Student: The target is the probable Fe(2+)-trafficking protein from Vibrio cholerae serotype O1, with this sequence: MARTVFCTRLQKEADGLDFQLYPGELGKRIFDNICKEAWAQWQTKQTMLINEKKLNMMDPEHRKLLEQEMVNFLFEGKEVHIEGYTPPAK

The starting design is a 67-residue minibinder: SKEDEKNFKRNKRRLEPKIKKYFSKKERKKAYRLFRIARKEGFRYMAILASEIEIMIKKAKKRLALQ

The two are predicted to dock like this:
Amino acid sequence: MARTVFCTRLQKEADGLDFQLYPGELGKRIFDNICKEAWAQWQTKQTMLINEKKLNMMDPEHRKLLEQEMVNFLFEGKEVHIEGYTPPAK
Amino acid sequence: SKEDEKNFKRNKRRLEPKIKKYFSKKERKKAYRLFRIARKEGFRYMAILASEIEIMIKKAKKRLALQ
């Protein structure tokens, strides 16, 4: 039986993710608060951003940029400061 | 974690046939480096790096269609 969450992005009850896709505290916030539909919307946005900004995933700064865009998209800047959010090993 | 490793293997199994079919040597080298980065970074970027490889596959298919 699929689990449901109240998706803070879409502001409705919807099917939640099957497992925590992103590690750490940020990943837990996503797992608890973002539904499958919102995550799919982010994946589409991610593709557009990579193409439009010509991002190179070999570049650690571009990976960080895309991570920040993910947080902004999913949470609309409301809680950009999430405990444990700055997880890059750098 | 075990779930992160499972997700990594699933993405690799899904993408690797297309990498072998469509990629030049240079593109193949880049794809496997992206998998290595995902594992090295504790799978933090696996979802992002898989999407990059999908984009590379689309570009490679277009290139081959033009030849």

Where do they meet?

Tutor: Every structure and outcome here is a computed prediction, with nothing measured experimentally. On the binder's second helix, Arg33, Leu34 and Ile37 gather around target Met58, while Glu41 forms a salt bridge with target Arg63. On its third helix, Arg44 pairs with target Glu67, and Tyr45 lies against target Arg63 and Glu67. Further along, Ile48 meets target Gln46 and Leu66, Leu49 and Glu52 rest on target Met57, and Ile55 touches target Thr47.

Student: With that design as the baseline, what happens in the trial of D4H and E52R?

Tutor: They are predicted to impair binding, and the model cannot place the variant reliably. Binder Asp4 has no lasting target contact, whereas Glu52 lies against target Met57. The charge reversal at 52 is therefore the likelier cause, though the substitutions are not separated.

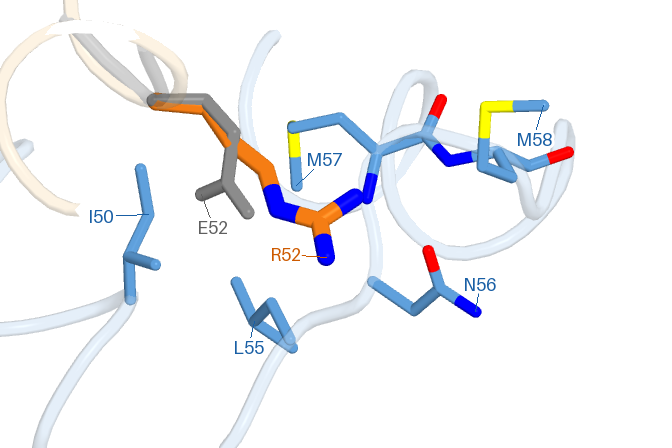
E52R overlaid on the baseline pose near target Ile50, Asn56 and Met57, with the old side chain gray, the new one orange and target residues blue. Dashes in these pictures mark polar contacts in a single prediction; a bond that most other predictions lack is treated as absent in the text.

Student: What about F23L, in a loop, with L66K, near the binder's end?

Tutor: Predicted binding is essentially unchanged, so the baseline stays. Neither position holds a contact with the target before or after, which probably explains why a smaller hydrophobic side chain and an added charge are tolerated.

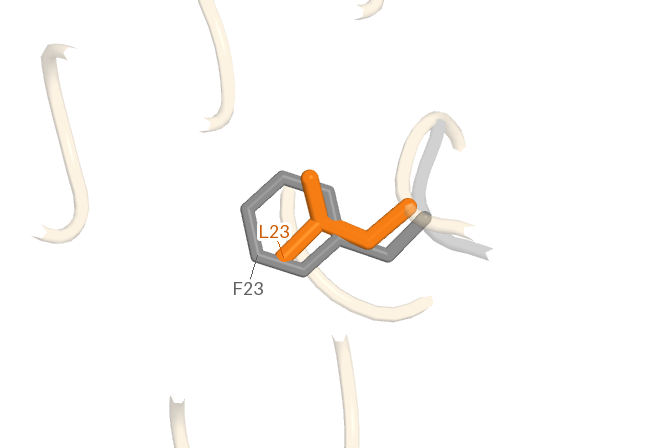
F23L, with the old binder overlaid on the new pose and no target residue near enough to show.

Student: How do R33K and I48R fare?

Tutor: This variant is less likely to bind, by the model, and has no dependable pose. Lysine keeps the charge of binder Arg33, beside target Met58. I48R is more drastic, putting a charge where isoleucine packs against target Leu66. That mismatch is a plausible cause, but either substitution could contribute.

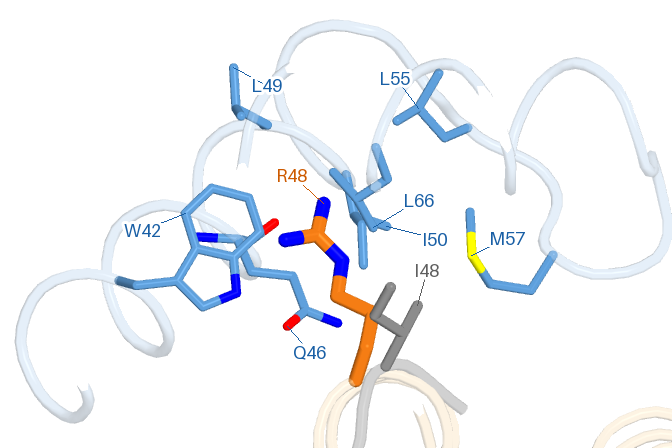
I48R overlaid on the baseline pose, among target Trp42, Gln46, Met57 and Leu66.

Student: And R44M alone, on the third helix?

Tutor: That is a predicted loss. Binder Arg44 forms a salt bridge with target Glu67, and methionine, although long and flexible, has no charge to offer. No reliable pose emerges, suggesting that this charge pair helps position the helix.

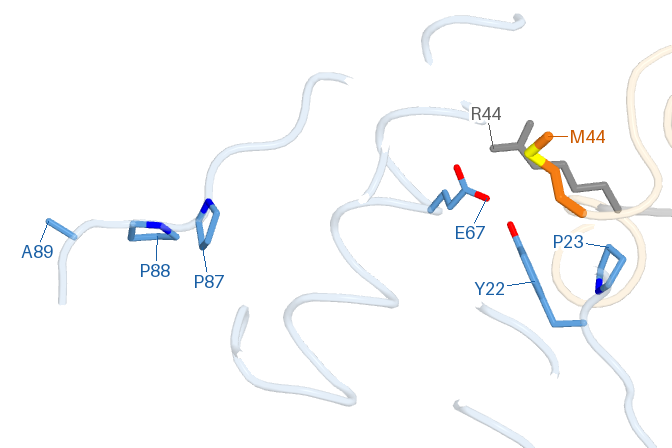
R44M with target Tyr22, Pro23 and Glu67.

Student: What comes of two aromatic substitutions, R33W and L49F?

Tutor: The model finds binding about as likely as before, and neither is kept. Binder Trp33 rests on target Met58, as arginine does. Phe49 retains leucine's contact with target Met57 and also reaches Arg63. Both rings seem to fit, without any evident benefit as a pair.

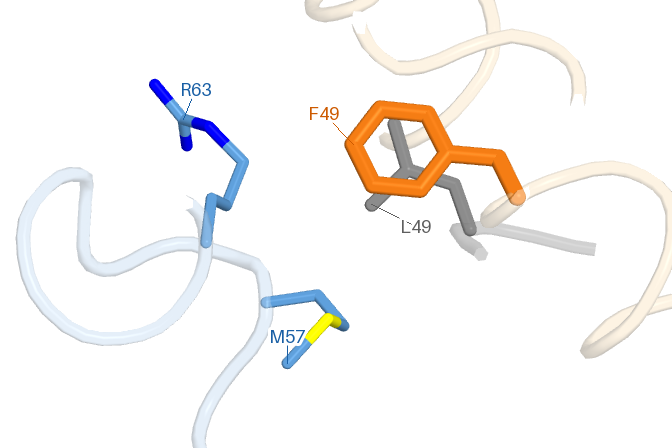
L49F beside target Met57 and Arg63.

Student: What does I37E do on the second helix?

Tutor: It is predicted to improve binding and enters the baseline. Binder Ile37 touches target Met58 and Arg63, while Glu37 keeps only the Met58 contact. An acid may suit the positive charge of nearby Arg63, although no salt bridge appears in this structure. Elsewhere, binder Asn7 and Leu49 gain contacts with target Pro23 and Arg63, respectively, and binder Lys58 hydrogen-bonds to target Gln43, while Ile55 leaves target Thr47. The gain may thus be spread across the interface.

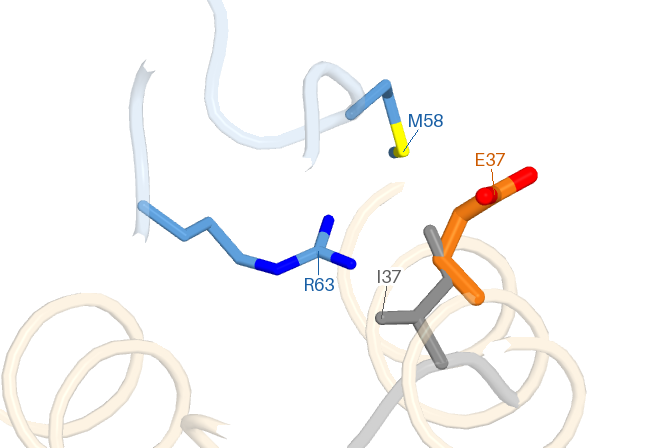
I37E beside target Met58 and Arg63.

Student: What happens with A47H, S51D and E52N, all on the third helix?

Tutor: The result is expected to be a much weaker binder, with no trustworthy placement. In the baseline, binder Ala47 sits against target Leu21 and Tyr22, Ser51 hydrogen-bonds to target Gln43 and Gln46, and Glu52 touches target Met57. Size or charge changes at three interface positions together, so this trial cannot assign the blame.

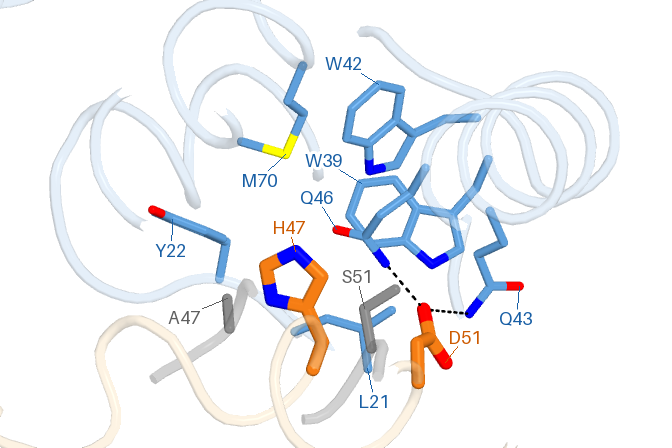
A47H and S51D with target Leu21, Tyr22, Trp39, Gln43 and Gln46.

Student: And E3G and R14M on the first helix, with E54M on the third?

Tutor: They bring a large predicted loss, and the pose becomes uncertain. In the baseline, binder Glu3 only grazes target Pro23 and Gly24, Arg14 lies on target Phe19, and Glu54 hydrogen-bonds to target Gln43. Methionine is a poor replacement for that hydrogen-bonding acid, and glycine tends to loosen helices, but their separate effects are unknown.

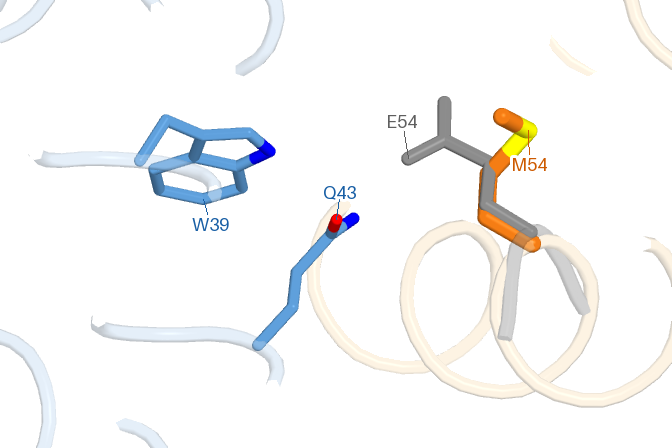
E54M overlaid on the baseline pose, near target Trp39 and Gln43.

Student: How does the pairing of I48M with S51D turn out?

Tutor: It is predicted to boost binding greatly, and both join Glu37 in the baseline. Binder Met48 keeps isoleucine's contacts with target Met57, Leu66 and Glu67 and adds Arg63, giving up Met70 and a backbone hydrogen bond to Gln46. Binder Asp51 retains serine's hydrogen bonds to target Gln43 and Gln46 and also packs against Gln46.

The binder shifts, so that its Glu52 hydrogen-bonds to the backbone of target Met57 and its Ile55 meets target Thr47 and Ile50. Contacts with target Phe19, Pro23 and Lys64 fall away. Flexible, unbranched methionine may let the helix settle better, though neither substitution is isolated.

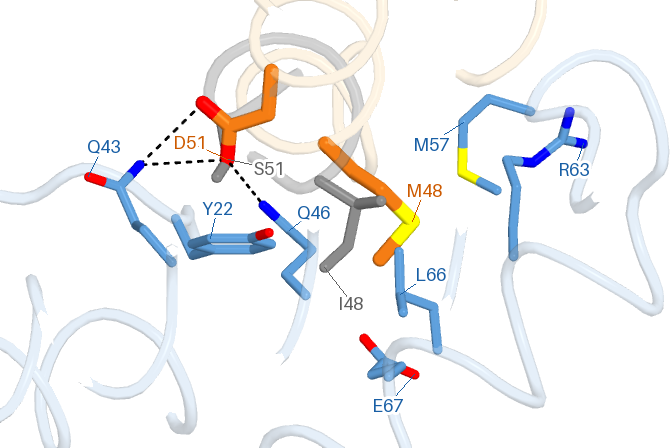
I48M and S51D with target Gln43, Gln46, Met57, Arg63, Leu66 and Glu67.

Student: From there, what do Y45D and I55L do?

Tutor: They make binding far less likely, by the model. Binder Asp45 keeps tyrosine's contact with target Arg63 and adds a salt bridge to it, but Leu55 only brushes target Gln43 and Thr47, where isoleucine packs against Thr47 and Ile50. The pose moves and the first helix gains contacts, while binder Glu41 and Arg44 lose their salt bridges and Leu34 leaves target Met57. The new charge pair apparently cannot make up for this.

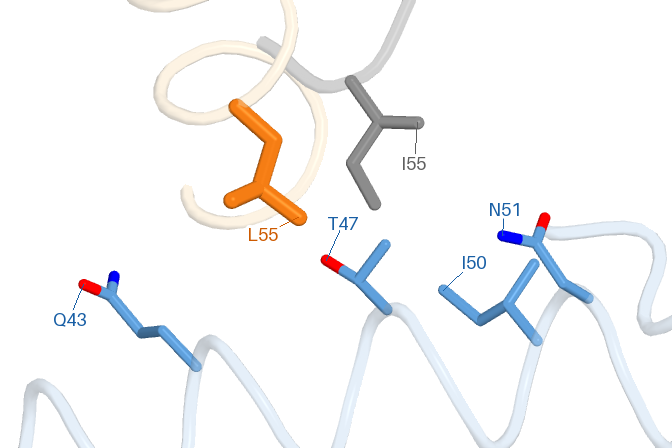
I55L with target Gln43, Thr47, Ile50 and Asn51.

Student: What about E37D with R44P?

Tutor: Predicted binding falls sharply, and no credible pose remains. In this baseline, binder Glu37 has a salt bridge to target Arg63, which the shorter aspartate may struggle to make. Proline removes the Arg44 bridge to target Glu67 and can distort a helix. Either could matter.

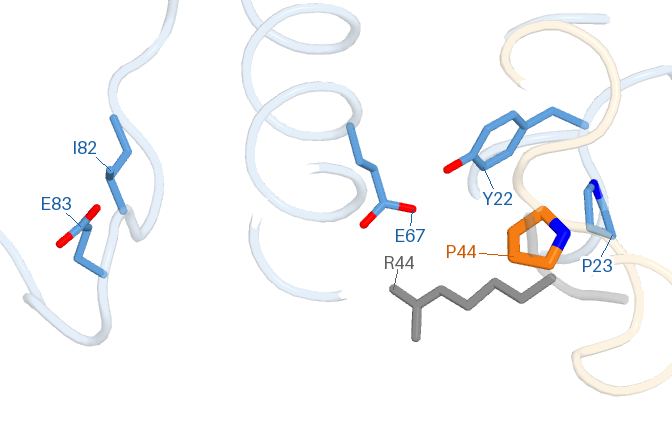
R44P near target Tyr22, Pro23 and Glu67.

Student: What does E52N do by itself?

Tutor: It is predicted to diminish binding. Binder Asn52 still touches target Met57 but loses glutamate's hydrogen bond to that residue's backbone. Binder Tyr45 gains a contact with target Glu67, evidently without compensating. Glutamate's reach and charge seem to suit this target loop.

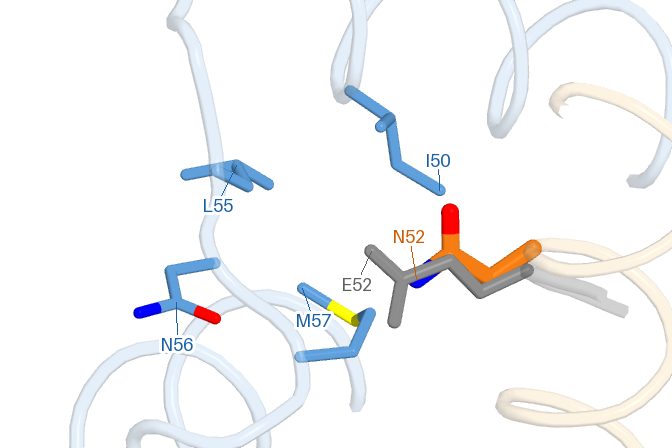
E52N with target Ile50, Leu55, Asn56 and Met57.

Student: And M48V?

Tutor: A far weaker binder is expected, and the model cannot settle on a pose. Binder Met48 spans target Met57, Arg63, Leu66 and Glu67. Valine is also hydrophobic, but it is short and branches near the backbone, so it probably cannot cover that surface.

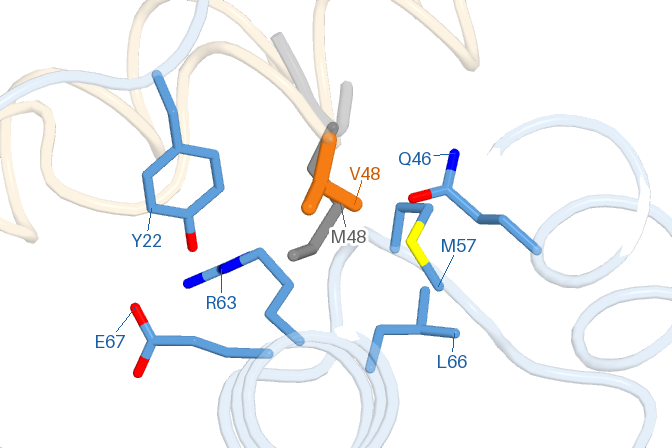
M48V among target Met57, Arg63, Leu66 and Glu67.

Student: How does Y45F fare?

Tutor: It gives a large predicted loss, with no reliable placement. Binder Tyr45 lies against target Arg63, and phenylalanine lacks only its hydroxyl. That points to a role for the polar tip, but the baseline shows no hydrogen bond from it to the target, so the contacts leave this unexplained.

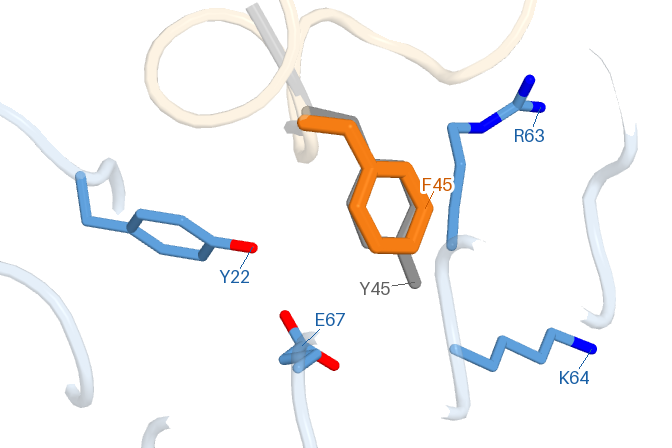
Y45F with target Tyr22, Arg63, Lys64 and Glu67.

Student: What happens with E52W?

Tutor: The model makes this variant less likely to bind. Binder Trp52 touches target Ile50 and Asn56 as well as Met57, but the hydrogen bond to the Met57 backbone is gone. Binder Leu34 also loses its packing against target Met57, and Asp51 against target Gln46. As with asparagine, packing seems not to replace glutamate's polar bond.

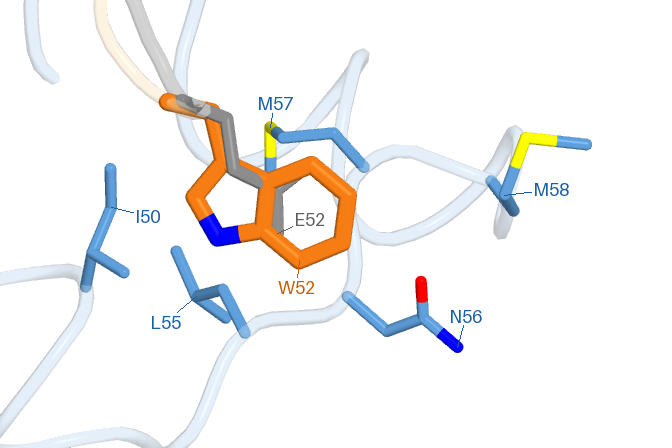
E52W with target Ile50, Asn56, Met57 and Met58.

Student: And L34V together with Y45E?

Tutor: They are predicted to impair binding severely. Binder Leu34 lies against target Met57 and Met58, whereas valine only skims Met58. Binder Glu45 forms a salt bridge with target Arg63, but the pose moves. Although the first helix gains contacts, binder Arg44 loses its bridge to target Glu67, and Asp51 its hydrogen bonds to target Gln43 and Gln46. An acid at 45 may draw the binder out of position, though both trials with one include another substitution.

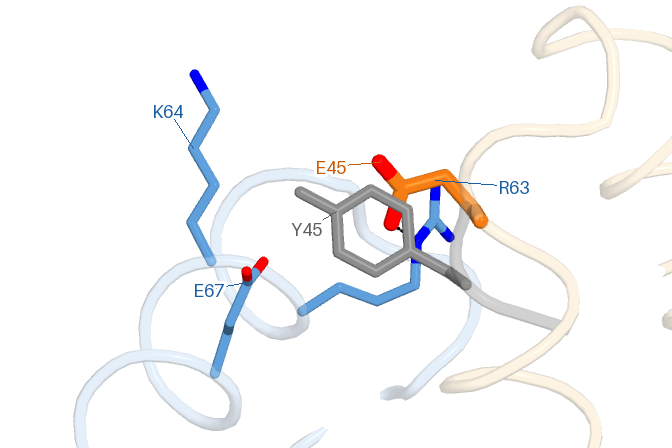
Y45E beside target Arg63, Lys64 and Glu67.

Student: What does K59H do, further along the third helix?

Tutor: A weaker binder is expected. Binder Lys59 hydrogen-bonds to target Asn51, while histidine makes no lasting contact, probably because it lacks lysine's reach.

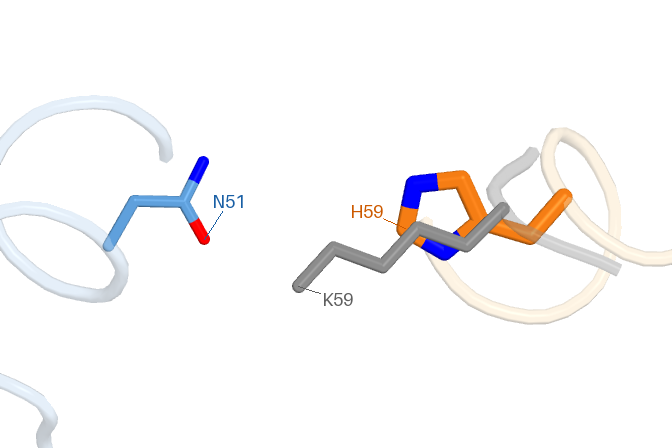
K59H near target Asn51.

Student: What about E3M, E37I and A47H, one on each helix?

Tutor: Together they give a predicted gain and become part of the baseline. Binder Met3 reaches target Phe19, where glutamate has no steady partner. Ile37 gives up the salt bridge to target Arg63 but still packs against it and Met58. His47 keeps alanine's contact with target Tyr22, trades Leu21 for Trp39, and hydrogen-bonds to target Gln46 through both side chain and backbone. A polar ring plausibly suits this mix of aromatic and amide neighbours.

Binder Asn7, Lys30 and Arg44 also gain contacts with target Phe19, Met58 and Tyr22, respectively. Binder Met48 leaves target Arg63, and the hydrogen bonds from Asp51 to target Gln43 and Lys59 to target Asn51 lapse. No single substitution can take the credit.

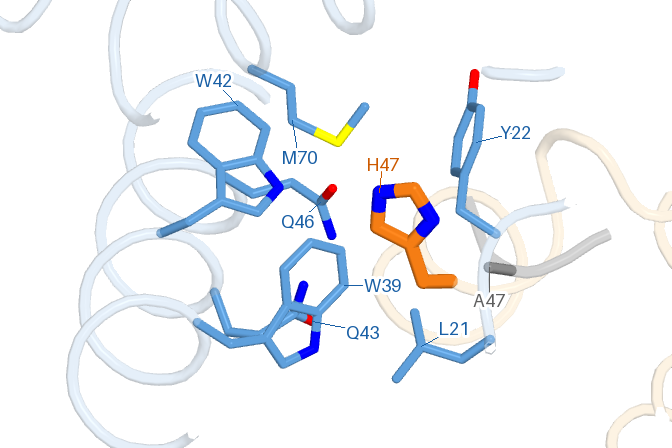
A47H among target Leu21, Tyr22, Trp39 and Gln46.

Student: How do Y45D and K59H fare on that baseline?

Tutor: They are predicted to diminish binding greatly. Binder Tyr45 lies across target Arg63 and Glu67, whereas aspartate engages only Arg63, adding a salt bridge. Binder Lys59 only just reaches target Asn51 here, and histidine has no stable contact. The pose shifts, with binder Arg14 replacing Met3 and Asn7 on target Phe19, and Lys30 losing its hydrogen bond to target Asn56. Such a shift accompanies every acid tried at 45, making that position the stronger suspect.

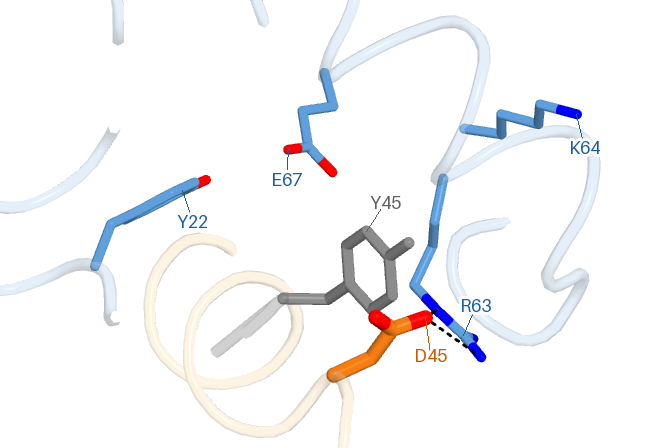
Y45D with target Tyr22, Arg63, Lys64 and Glu67.

Student: Which design is best overall?

Tutor: The one carrying E3M, A47H, I48M and S51D, with position 37 back at isoleucine. By the model, it is far more likely to bind than the start, and its interface is confidently predicted. Its sequence is: SKMDEKNFKRNKRRLEPKIKKYFSKKERKKAYRLFRIARKEGFRYMHMLADEIEIMIKKAKKRLALQ

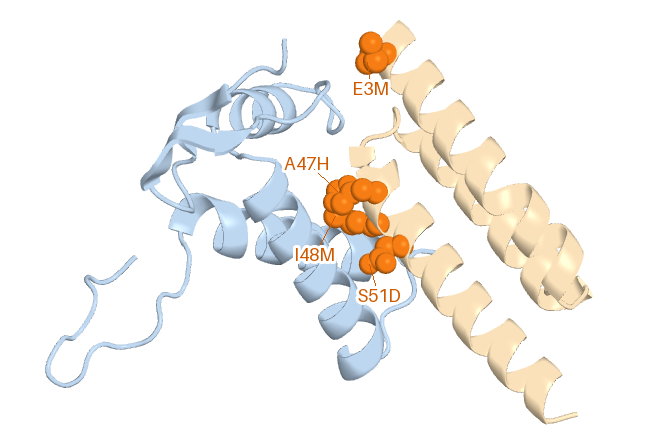
The whole final complex, with the target pale blue, the binder pale orange and side chains that differ from the start as orange spheres.

Student: So what does this target want from a binder?

Tutor: The predictions favor an interface built around the binder's third helix. Position 48 suits a long, flexible hydrophobic side chain, with methionine reaching target Met57 and Leu66. Beside it, binder His47 and Asp51 hydrogen-bond to target Gln46, and the histidine ring meets target Tyr22 and Trp39. All three arrive in combinations, and context matters, since His47 and Asp51 also appear in a large predicted loss alongside Ile48 and Asn52.

Single substitutions support keeping binder Arg44 for target Glu67, Tyr45 against target Arg63, and Glu52 for the backbone of target Met57. Lysine is preferred to histidine at 59 when it can reach target Asn51. Around this core, binder Leu34 and Ile37 cover target Met58, though glutamate also serves at 37. Binder Glu41 pairs with target Arg63, Ile55 lies on target Thr47 and Ile50, and Met3 meets target Phe19.

The predictions argue against shortening position 48, removing the charge at 44 or replacing Glu52, and against phenylalanine or an acid at 45. They favor preserving this network over adding a salt bridge or a bulky ring that disturbs it.